# Shaping a helical minibinder for a bacterial cytochrome c

The target is a cytochrome c from a Chitinophagaceae bacterium, a member of a family of heme proteins known for carrying electrons.

Target sequence: MRFFYSIAISVVMISCNNSSGKQAGNKINPNIDAAGLYSMHCASCHKCDIDFTGPSLKGAADRWKDPELMYEFIRNPISVIQKDSYAAELQKKYKTVMIPSMLSREEIDAVLDYCNNQ

The binder is a 70-residue miniprotein that meets it with two helices.

Starting binder: NEEKEELKRFFQETLEGMQNFYIEVQRAFREAFKENPGNSGEFKKAFREFQRGVQELLKELMELEEELLQ

Modelled complex:
């Protein structure tokens, strides 16, 4: 009596070496009023080109090792201070807690681009 | 010690509560801007003054926590 089937296993080695995991700045949406968002959400504590109540916003994205933490910090600063040493250093240096801003990633990118060009 | 841990928790919860309250006010303010864009200048000024007030309050809470936990 013969039983069914030898299982032939073709092992497909999938080398997923695409480098699409790089953090990339999104293109700036020209329909976003970046100057208005900066004025409404940021200008009370930040200047674009010099330190003020908080650090200057020009070059800010480059100071974060993990850009995802920057976006999270802007939306939930108290949580990020508890888990990230750079955020904790900012709070100690400026002796305050950043106020959260409910901005989308696109809106944050637009504001930081605006400040980079001031 | 246990008293310091309770105090740390109290400040953490207070700061998070204030952050959450500010987020709700910010959301309401953005909705009001969408409905009344013609008067946005005075609304923006009032909101920025509110932001500064909240930031100063958070700063004062952090300074008090530092003093009490030294």
């Amino acid at each position: 009596m013969r039983f069914f089937y030898s299982i032939a296993i073709s092992v497909v080695m999938i080398s997923c070496n695409n480098s699409s995991g790089k953090q990339a700045g999104n293109k700036i949406n020209p329909n976003i009023d970046a100057a208005g968002l900066y004025s409404m959400h940021c200008a009370s504590c930040h200047k674009c080109d010099i330190d003020f109540t908080g650090p200057s916003l020009k070059g800010a994205a480059d100071r974060w090792k993990d850009p995802e933490l920057m976006y999270e910090f802007i939306r939930n600063p108290i949580s990020v201070i508890q888990k990230d040493s750079y955020a904790a250093e900012l709070q100690k240096k400026y002796k305050t807690v950043m106020i959260p801003s409910m901005l989308s990633r696109e809106e944050i990118d637009a504001v930081l681009d605006y400040c980079n060009n001031q | 010690n246990e008293e310091k841990e309770e105090l740390k928790r109290f400040f953490q919860e207070t700061l998070e509560g204030m952050q959450n309250f500010y987020i709700e006010v910010q959301r309401a303010f953005r909705e009001a801007f969408k409905e009344n864009p013609g008067n946005s200048g005075e609304f923006k000024k009032a909101f920025r003054e509110f932001q500064r007030g909240v930031q100063e309050l958070l700063k004062e809470l952090m300074e008090l926590e530092e003093e009490l936990l030294q």

The site on the target combines helical residues, including M40, H41, I78, Q82 and Q91, with loops, notably the stretch from K95 to L103. All structures and rankings here are computed, and none has been checked by experiment. Each candidate makes one or more substitutions in the running best and is compared with it.

## What does M62Y do?

M62, on the binder's second helix, rests against the target's Q91, T96 and V97. With tyrosine there, the candidate ranks higher and becomes the running best. Y62 lies against target Q91, K95 and T96, while binder L15 picks up V97. A broad ring probably suits the carbon-rich stems of these polar side chains.

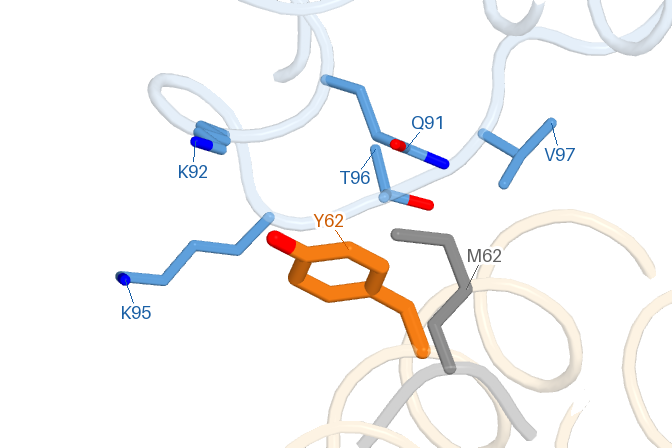
M62Y beside target Q91, K95, T96 and V97, with the old side chain gray, the new one orange and target residues blue. In every panel, a dashed line is a polar contact in that particular model; the discussion ignores those that don't recur across predictions.

## Does E66I make a difference?

Binder E66, a turn further along, has no steady contact with the target. The ranking hardly moves, so the substitution is not kept. Isoleucine finds no lasting partner either, which likely explains the indifference.

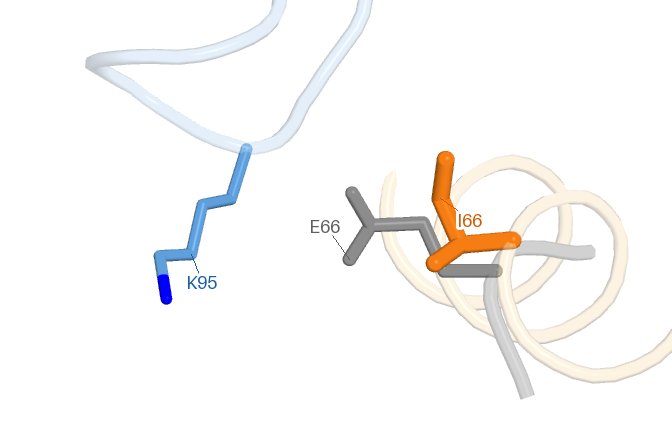
E66I with target K95.

## How does Y62H compare?

The binder's Y62 covers target Q91, K95 and T96. Histidine in its place ranks lower, and tyrosine stays. H62 hydrogen-bonds to Q91 and still touches K95, but loses T96, and binder L15 and V54 lose contact with target V97 and I99. The smaller, more polar ring seems to give up more in packing than its hydrogen bond returns.

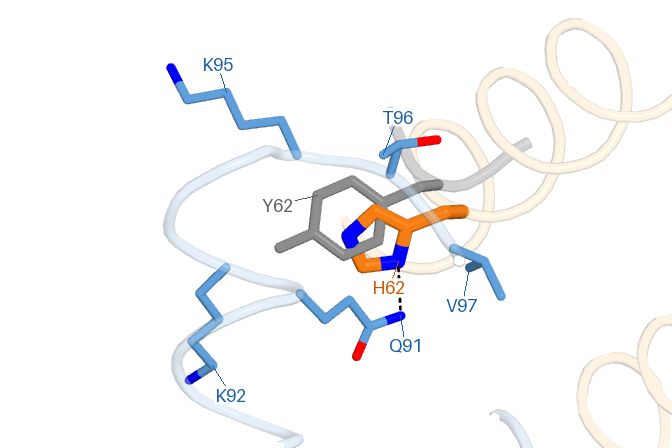
Y62H among target Q91, K92, K95, T96 and V97.

## What happens with L15Y?

On the first helix, binder L15 sits against the target's I78 and V97. This candidate ranks higher, and Y15 is carried forward. Tyrosine touches the same residues, perhaps covering their nonpolar surface more fully. Elsewhere, a salt bridge forms between binder E66 and target K95, while the one between binder R30 and target E107 disappears.

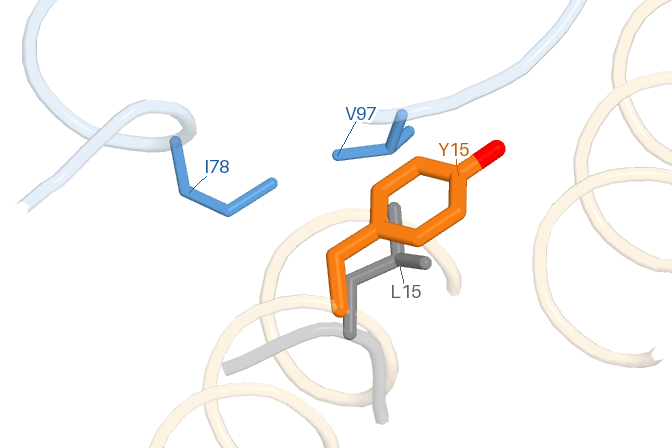
L15Y next to target I78 and V97.

## Where do Q26L and Q51N lead?

Binder Q26 touches target H41 and M102 and hydrogen-bonds to the backbone of P100 and M102. Binder Q51, on the second helix, bonds to target S44 and the backbone of M40. The pair ranks far lower and is dropped.

L26 keeps only its packing on M102, and N51 scarcely reaches the target. Leucine's side chain cannot hydrogen-bond and asparagine is shorter than glutamine, so lost polar contacts are a plausible cause, though the blame cannot be divided.

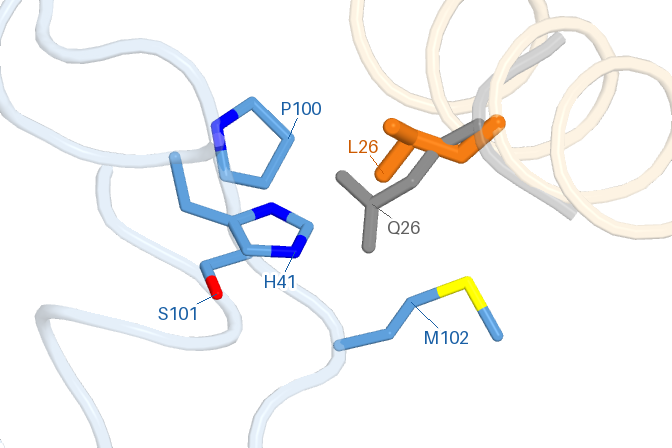
Q26L with target H41, P100, S101 and M102.

## Does I23L matter?

Binder I23 leans on the target's P100 and M102. Leucine ranks about the same, leaving the running best unchanged. It meets the same residues, as might be expected of a nonpolar side chain of equal size, although neighboring Q26 trades its bond to the target's P100 backbone for one to H41.

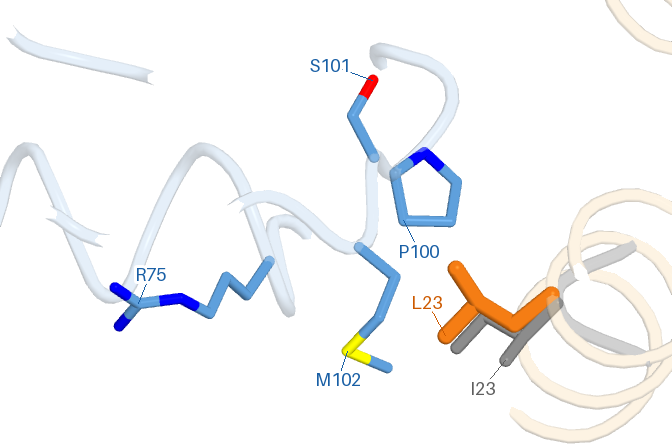
I23L near target R75, P100, S101 and M102, with the old binder overlaid on the new pose.

## What comes of Y22L and R30K?

Both sit on the first helix, where Y22 packs against target I99 and P100, and R30 hydrogen-bonds to the target's M102 backbone. Together the substitutions rank lower, and neither is kept. L22 and K30 preserve those contacts, so the cause is unclear. Binder I23 does lose target M102, and binder Q51 loses its bond to the M40 backbone.

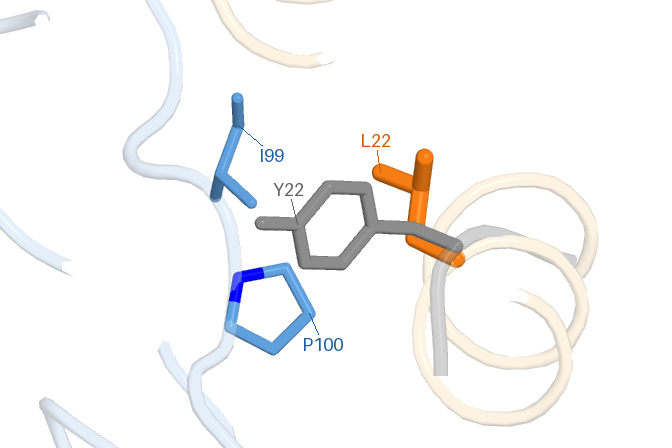
Y22L against target I99 and P100, with the old binder overlaid on the new pose.

## How do E16G and R30H fare?

Binder E16 touches target I78, while R30 reaches the backbone of target M102. The result is a lower rank, so both originals remain. G16 has no steady contact, and H30 only grazes target M40 and H41. Histidine may be too short for arginine's job, and glycine tends to destabilize helices; either could contribute.

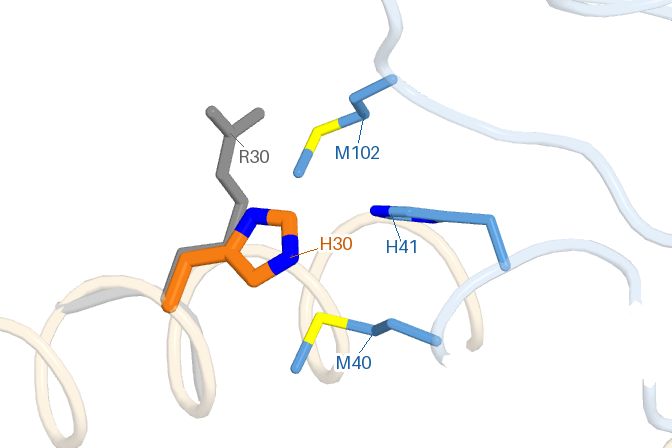
R30H near target M40, H41 and M102, with the old binder overlaid on the new pose.

## What about Q12H, E16W and Y22L?

Along the first helix, Q12 packs against and hydrogen-bonds to target Q82, E16 touches I78, and Y22 covers I99 and P100. The candidate ranks lower and is set aside.

H12 keeps the hydrogen bond without the packing, W16 spans target I78 and S79, and L22 retains tyrosine's partners. The contacts offer no clear explanation. Y22L has now appeared in two lower-ranking candidates, which casts suspicion on it without isolating it.

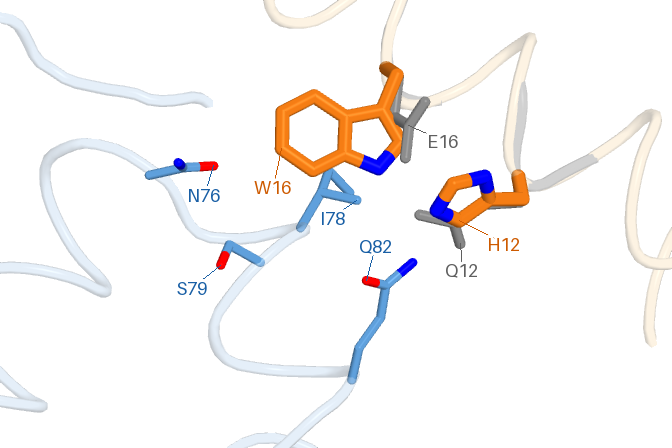
E16W and Q12H beside target N76, I78, S79 and Q82, with the old binder overlaid on the new pose.

## What does V54F change?

V54, on the binder's second helix, touches target I99. Phenylalanine leaves the ranking essentially where it was, and valine stays. The ring meets I99 and nothing new, suggesting that extra bulk is tolerated here but has little to do.

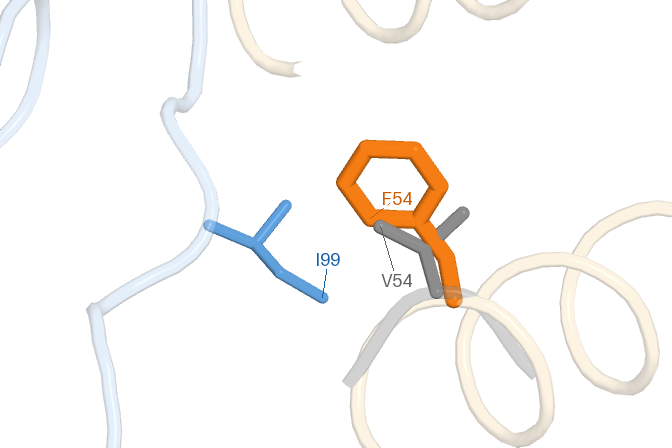
V54F against target I99.

## How does the interface respond to Y62E?

This substitution replaces the binder ring lying on target Q91, K95 and T96 with an acid. It ranks far lower and is discarded. The prediction no longer settles on a reliable binding pose, so there are no new contacts to read. Despite the target's nearby lysines, a negative charge apparently cannot replace tyrosine's packing surface.

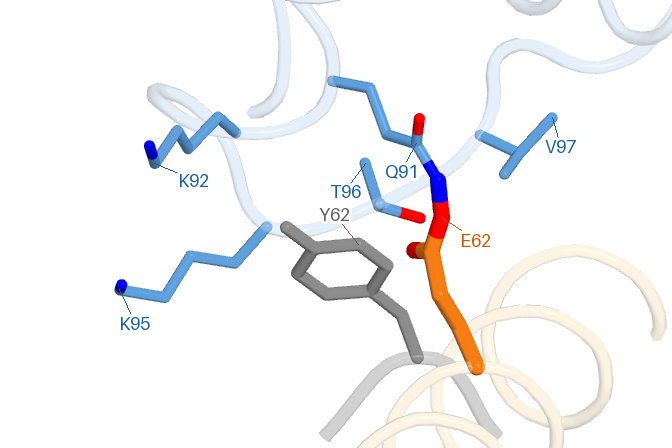
Y62E with target Q91, K92, K95, T96 and V97.

## What follows from F47V, Q55M and Y62K?

All lie on the second helix: F47 contacts target M40, Q55 contacts C45 and T53, and Y62 contacts Q91, K95 and T96. This combination falls far lower in rank and goes no further. Its placement on the target is too uncertain to interpret. Losing Y62 is a reasonable suspect given the earlier candidates, but the other substitutions may share the cost.

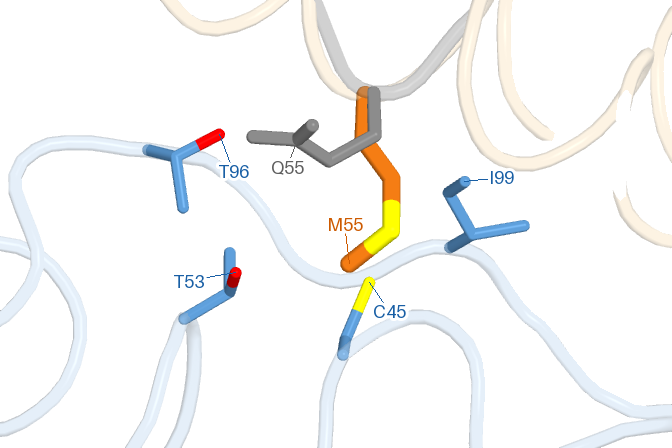
Q55M with target C45, T53, T96 and I99, the variant overlaid on the earlier design's pose.

## What is the effect of Q26E?

Binder Q26 packs against target H41 and M102 and bonds to the backbone of P100 and M102. Glutamate ranks about level with it and is not adopted. E26 keeps the M102 backbone bond, loses the P100 one and gains a bond to H41. Binder R30 switches from target M102 to a salt bridge with E107. These exchanges may roughly cancel.

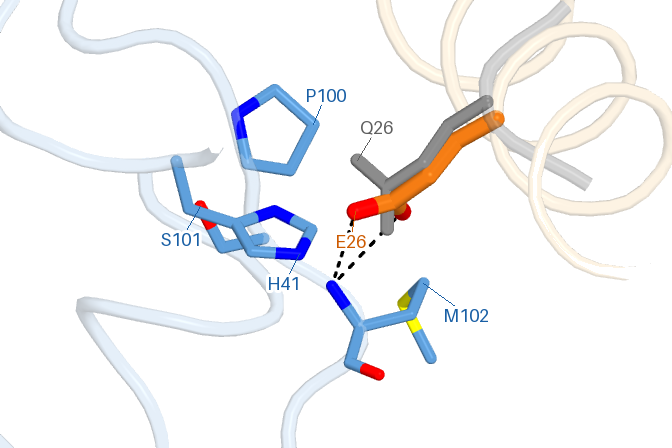
Q26E among target H41, P100, S101 and M102.

## How do Q12T, I23L and Q26E combine?

In the running best, Q12 meets target Q82, I23 rests on P100 and M102, and Q26 sits between H41 and the P100–M102 loop. The trio ranks higher, and all three enter the running best.

T12 keeps the hydrogen bond to Q82, L23 adds target S101 to its packing, and E26 bonds to H41, S101 and the M102 backbone. Binder R30 and Q51 also engage target H41, and R30 pairs with E107. This richer network may explain the gain. I23L and Q26E each changed little alone, and Q12T has no separate test, so the credit belongs to the combination.

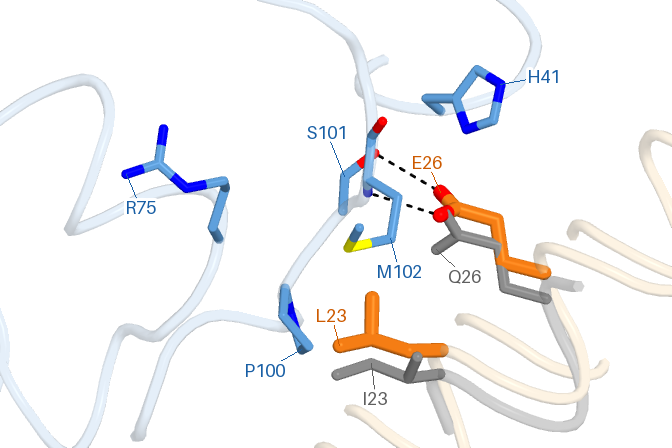
Q26E and I23L with target H41, R75, P100, S101 and M102.

## What does Y22F do to the ranking?

Binder Y22 lies over target I99 and P100. Removing its hydroxyl makes no real difference to the rank, so tyrosine remains. F22 packs against the same residues, which suggests that the ring does the work.

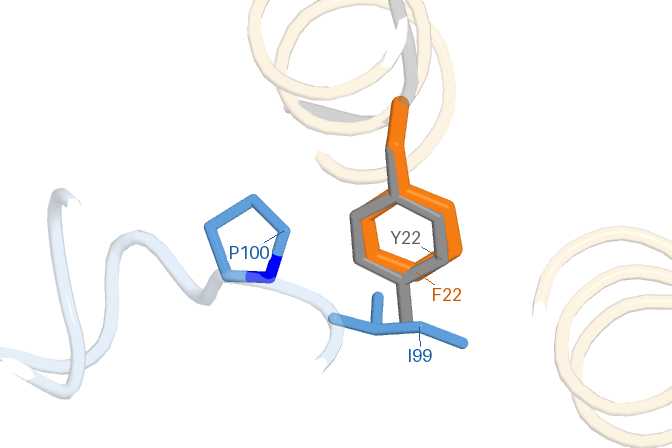
Y22F over target I99 and P100, with the old binder overlaid on the new pose.

## Where do Y15L and F47V land?

Binder Y15 bridges target I78 and V97, and F47 rests on M40. The candidate ranks far lower, so both rings stay. L15 holds only I78, V47 hardly reaches M40, and binder T12, R30 and Q51 lose contacts too. Smaller side chains probably leave both patches underfilled. That fits the earlier advantage of Y15 over leucine, though F47V's share is unknown.

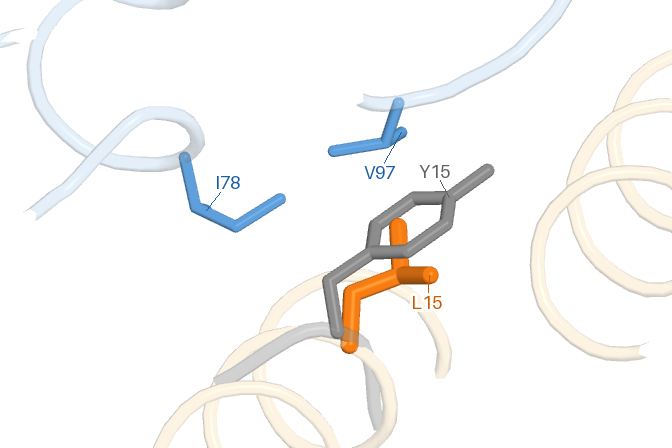
Y15L beside target I78 and V97.

## What do L23F, E26I and L58V bring?

Binder L23 packs along target P100, S101 and M102, E26 bonds to H41, S101 and the M102 backbone, and L58 touches V97 and I99. The ranking is far lower, and the substitutions are rejected. No dependable pose emerges. Isoleucine cannot make E26's hydrogen bonds, echoing the candidate containing Q26L, but crowding at 23 or thinner packing at 58 could also matter.

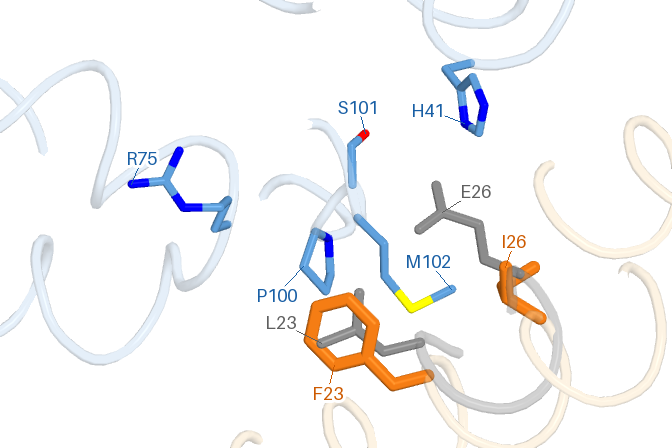
L23F and E26I with target H41, R75, P100, S101 and M102.

## How do Y22F and F33I work together?

Binder Y22 covers target I99 and P100. F33, further along the first helix, touched target M40 in the starting design but now has no steady contact. This pair ranks higher and becomes the running best.

F22 keeps tyrosine's partners, while I33 packs against M40, as does binder R48. Since Y22F alone changed little, the gain likely comes from F33I, by itself or with F22, perhaps through a closer fit around M40.

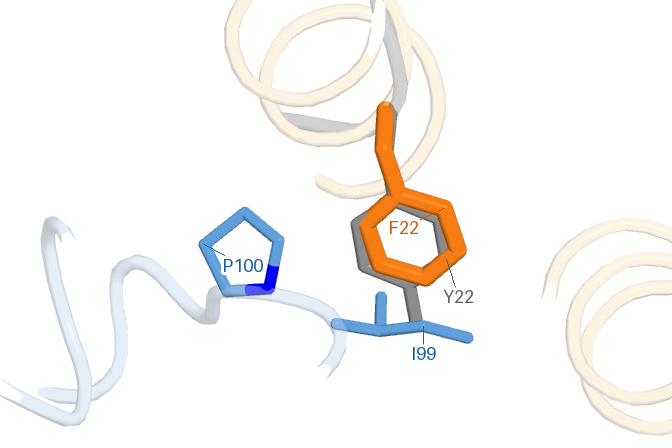
Y22F against target I99 and P100, with the old binder overlaid on the new pose.

## The resulting design

That last candidate is the best overall. It carries Q12T, L15Y, Y22F, I23L, Q26E, F33I and M62Y, ranks far higher than the start, and has a confidently predicted interface.

Final binder: NEEKEELKRFFTETYEGMQNFFLEVERAFREAIKENPGNSGEFKKAFREFQRGVQELLKELYELEEELLQ

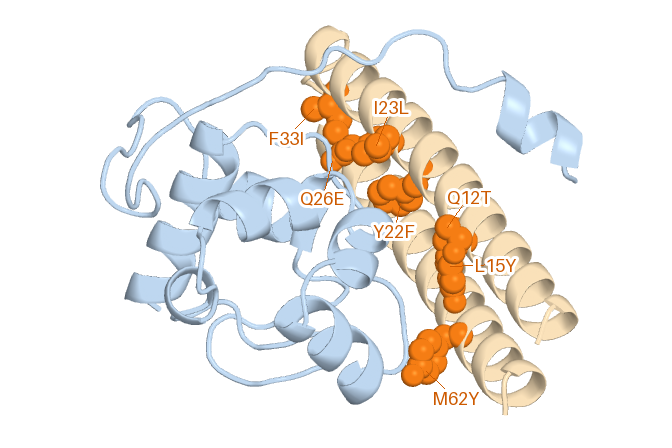
The whole final complex, with the target pale blue, the binder pale orange and side chains that differ from the start as orange spheres.

## What this target wants from a binder

The predictions favor tyrosine at binder position 62, against target Q91, K95 and T96, and at 15, across I78 and V97. Over target I99 and P100, either aromatic residue tried at 22 serves, with leucine beside it at 23. Around target M40, the favored design places isoleucine at 33 and phenylalanine at 47.

Between these patches, the modelled interface relies on polar side chains. Binder position 26 suits glutamate or glutamine, which can bond to the target's loop backbone at M102. Binder R30 reaches target E107, Q51 bonds to S44 and the H41 backbone, and T12 bonds to Q82. Binder Q19, Q55 and K59 add hydrogen bonds, but their individual worth is untested.

The predictions argue most directly against histidine or glutamate at 62. Nonpolar residues at 26 and smaller ones at 22, 30, 47 or 51 also look risky, though they appear only alongside other substitutions. Extra bulk at 54 and a nonpolar residue at 66 bring no predicted benefit.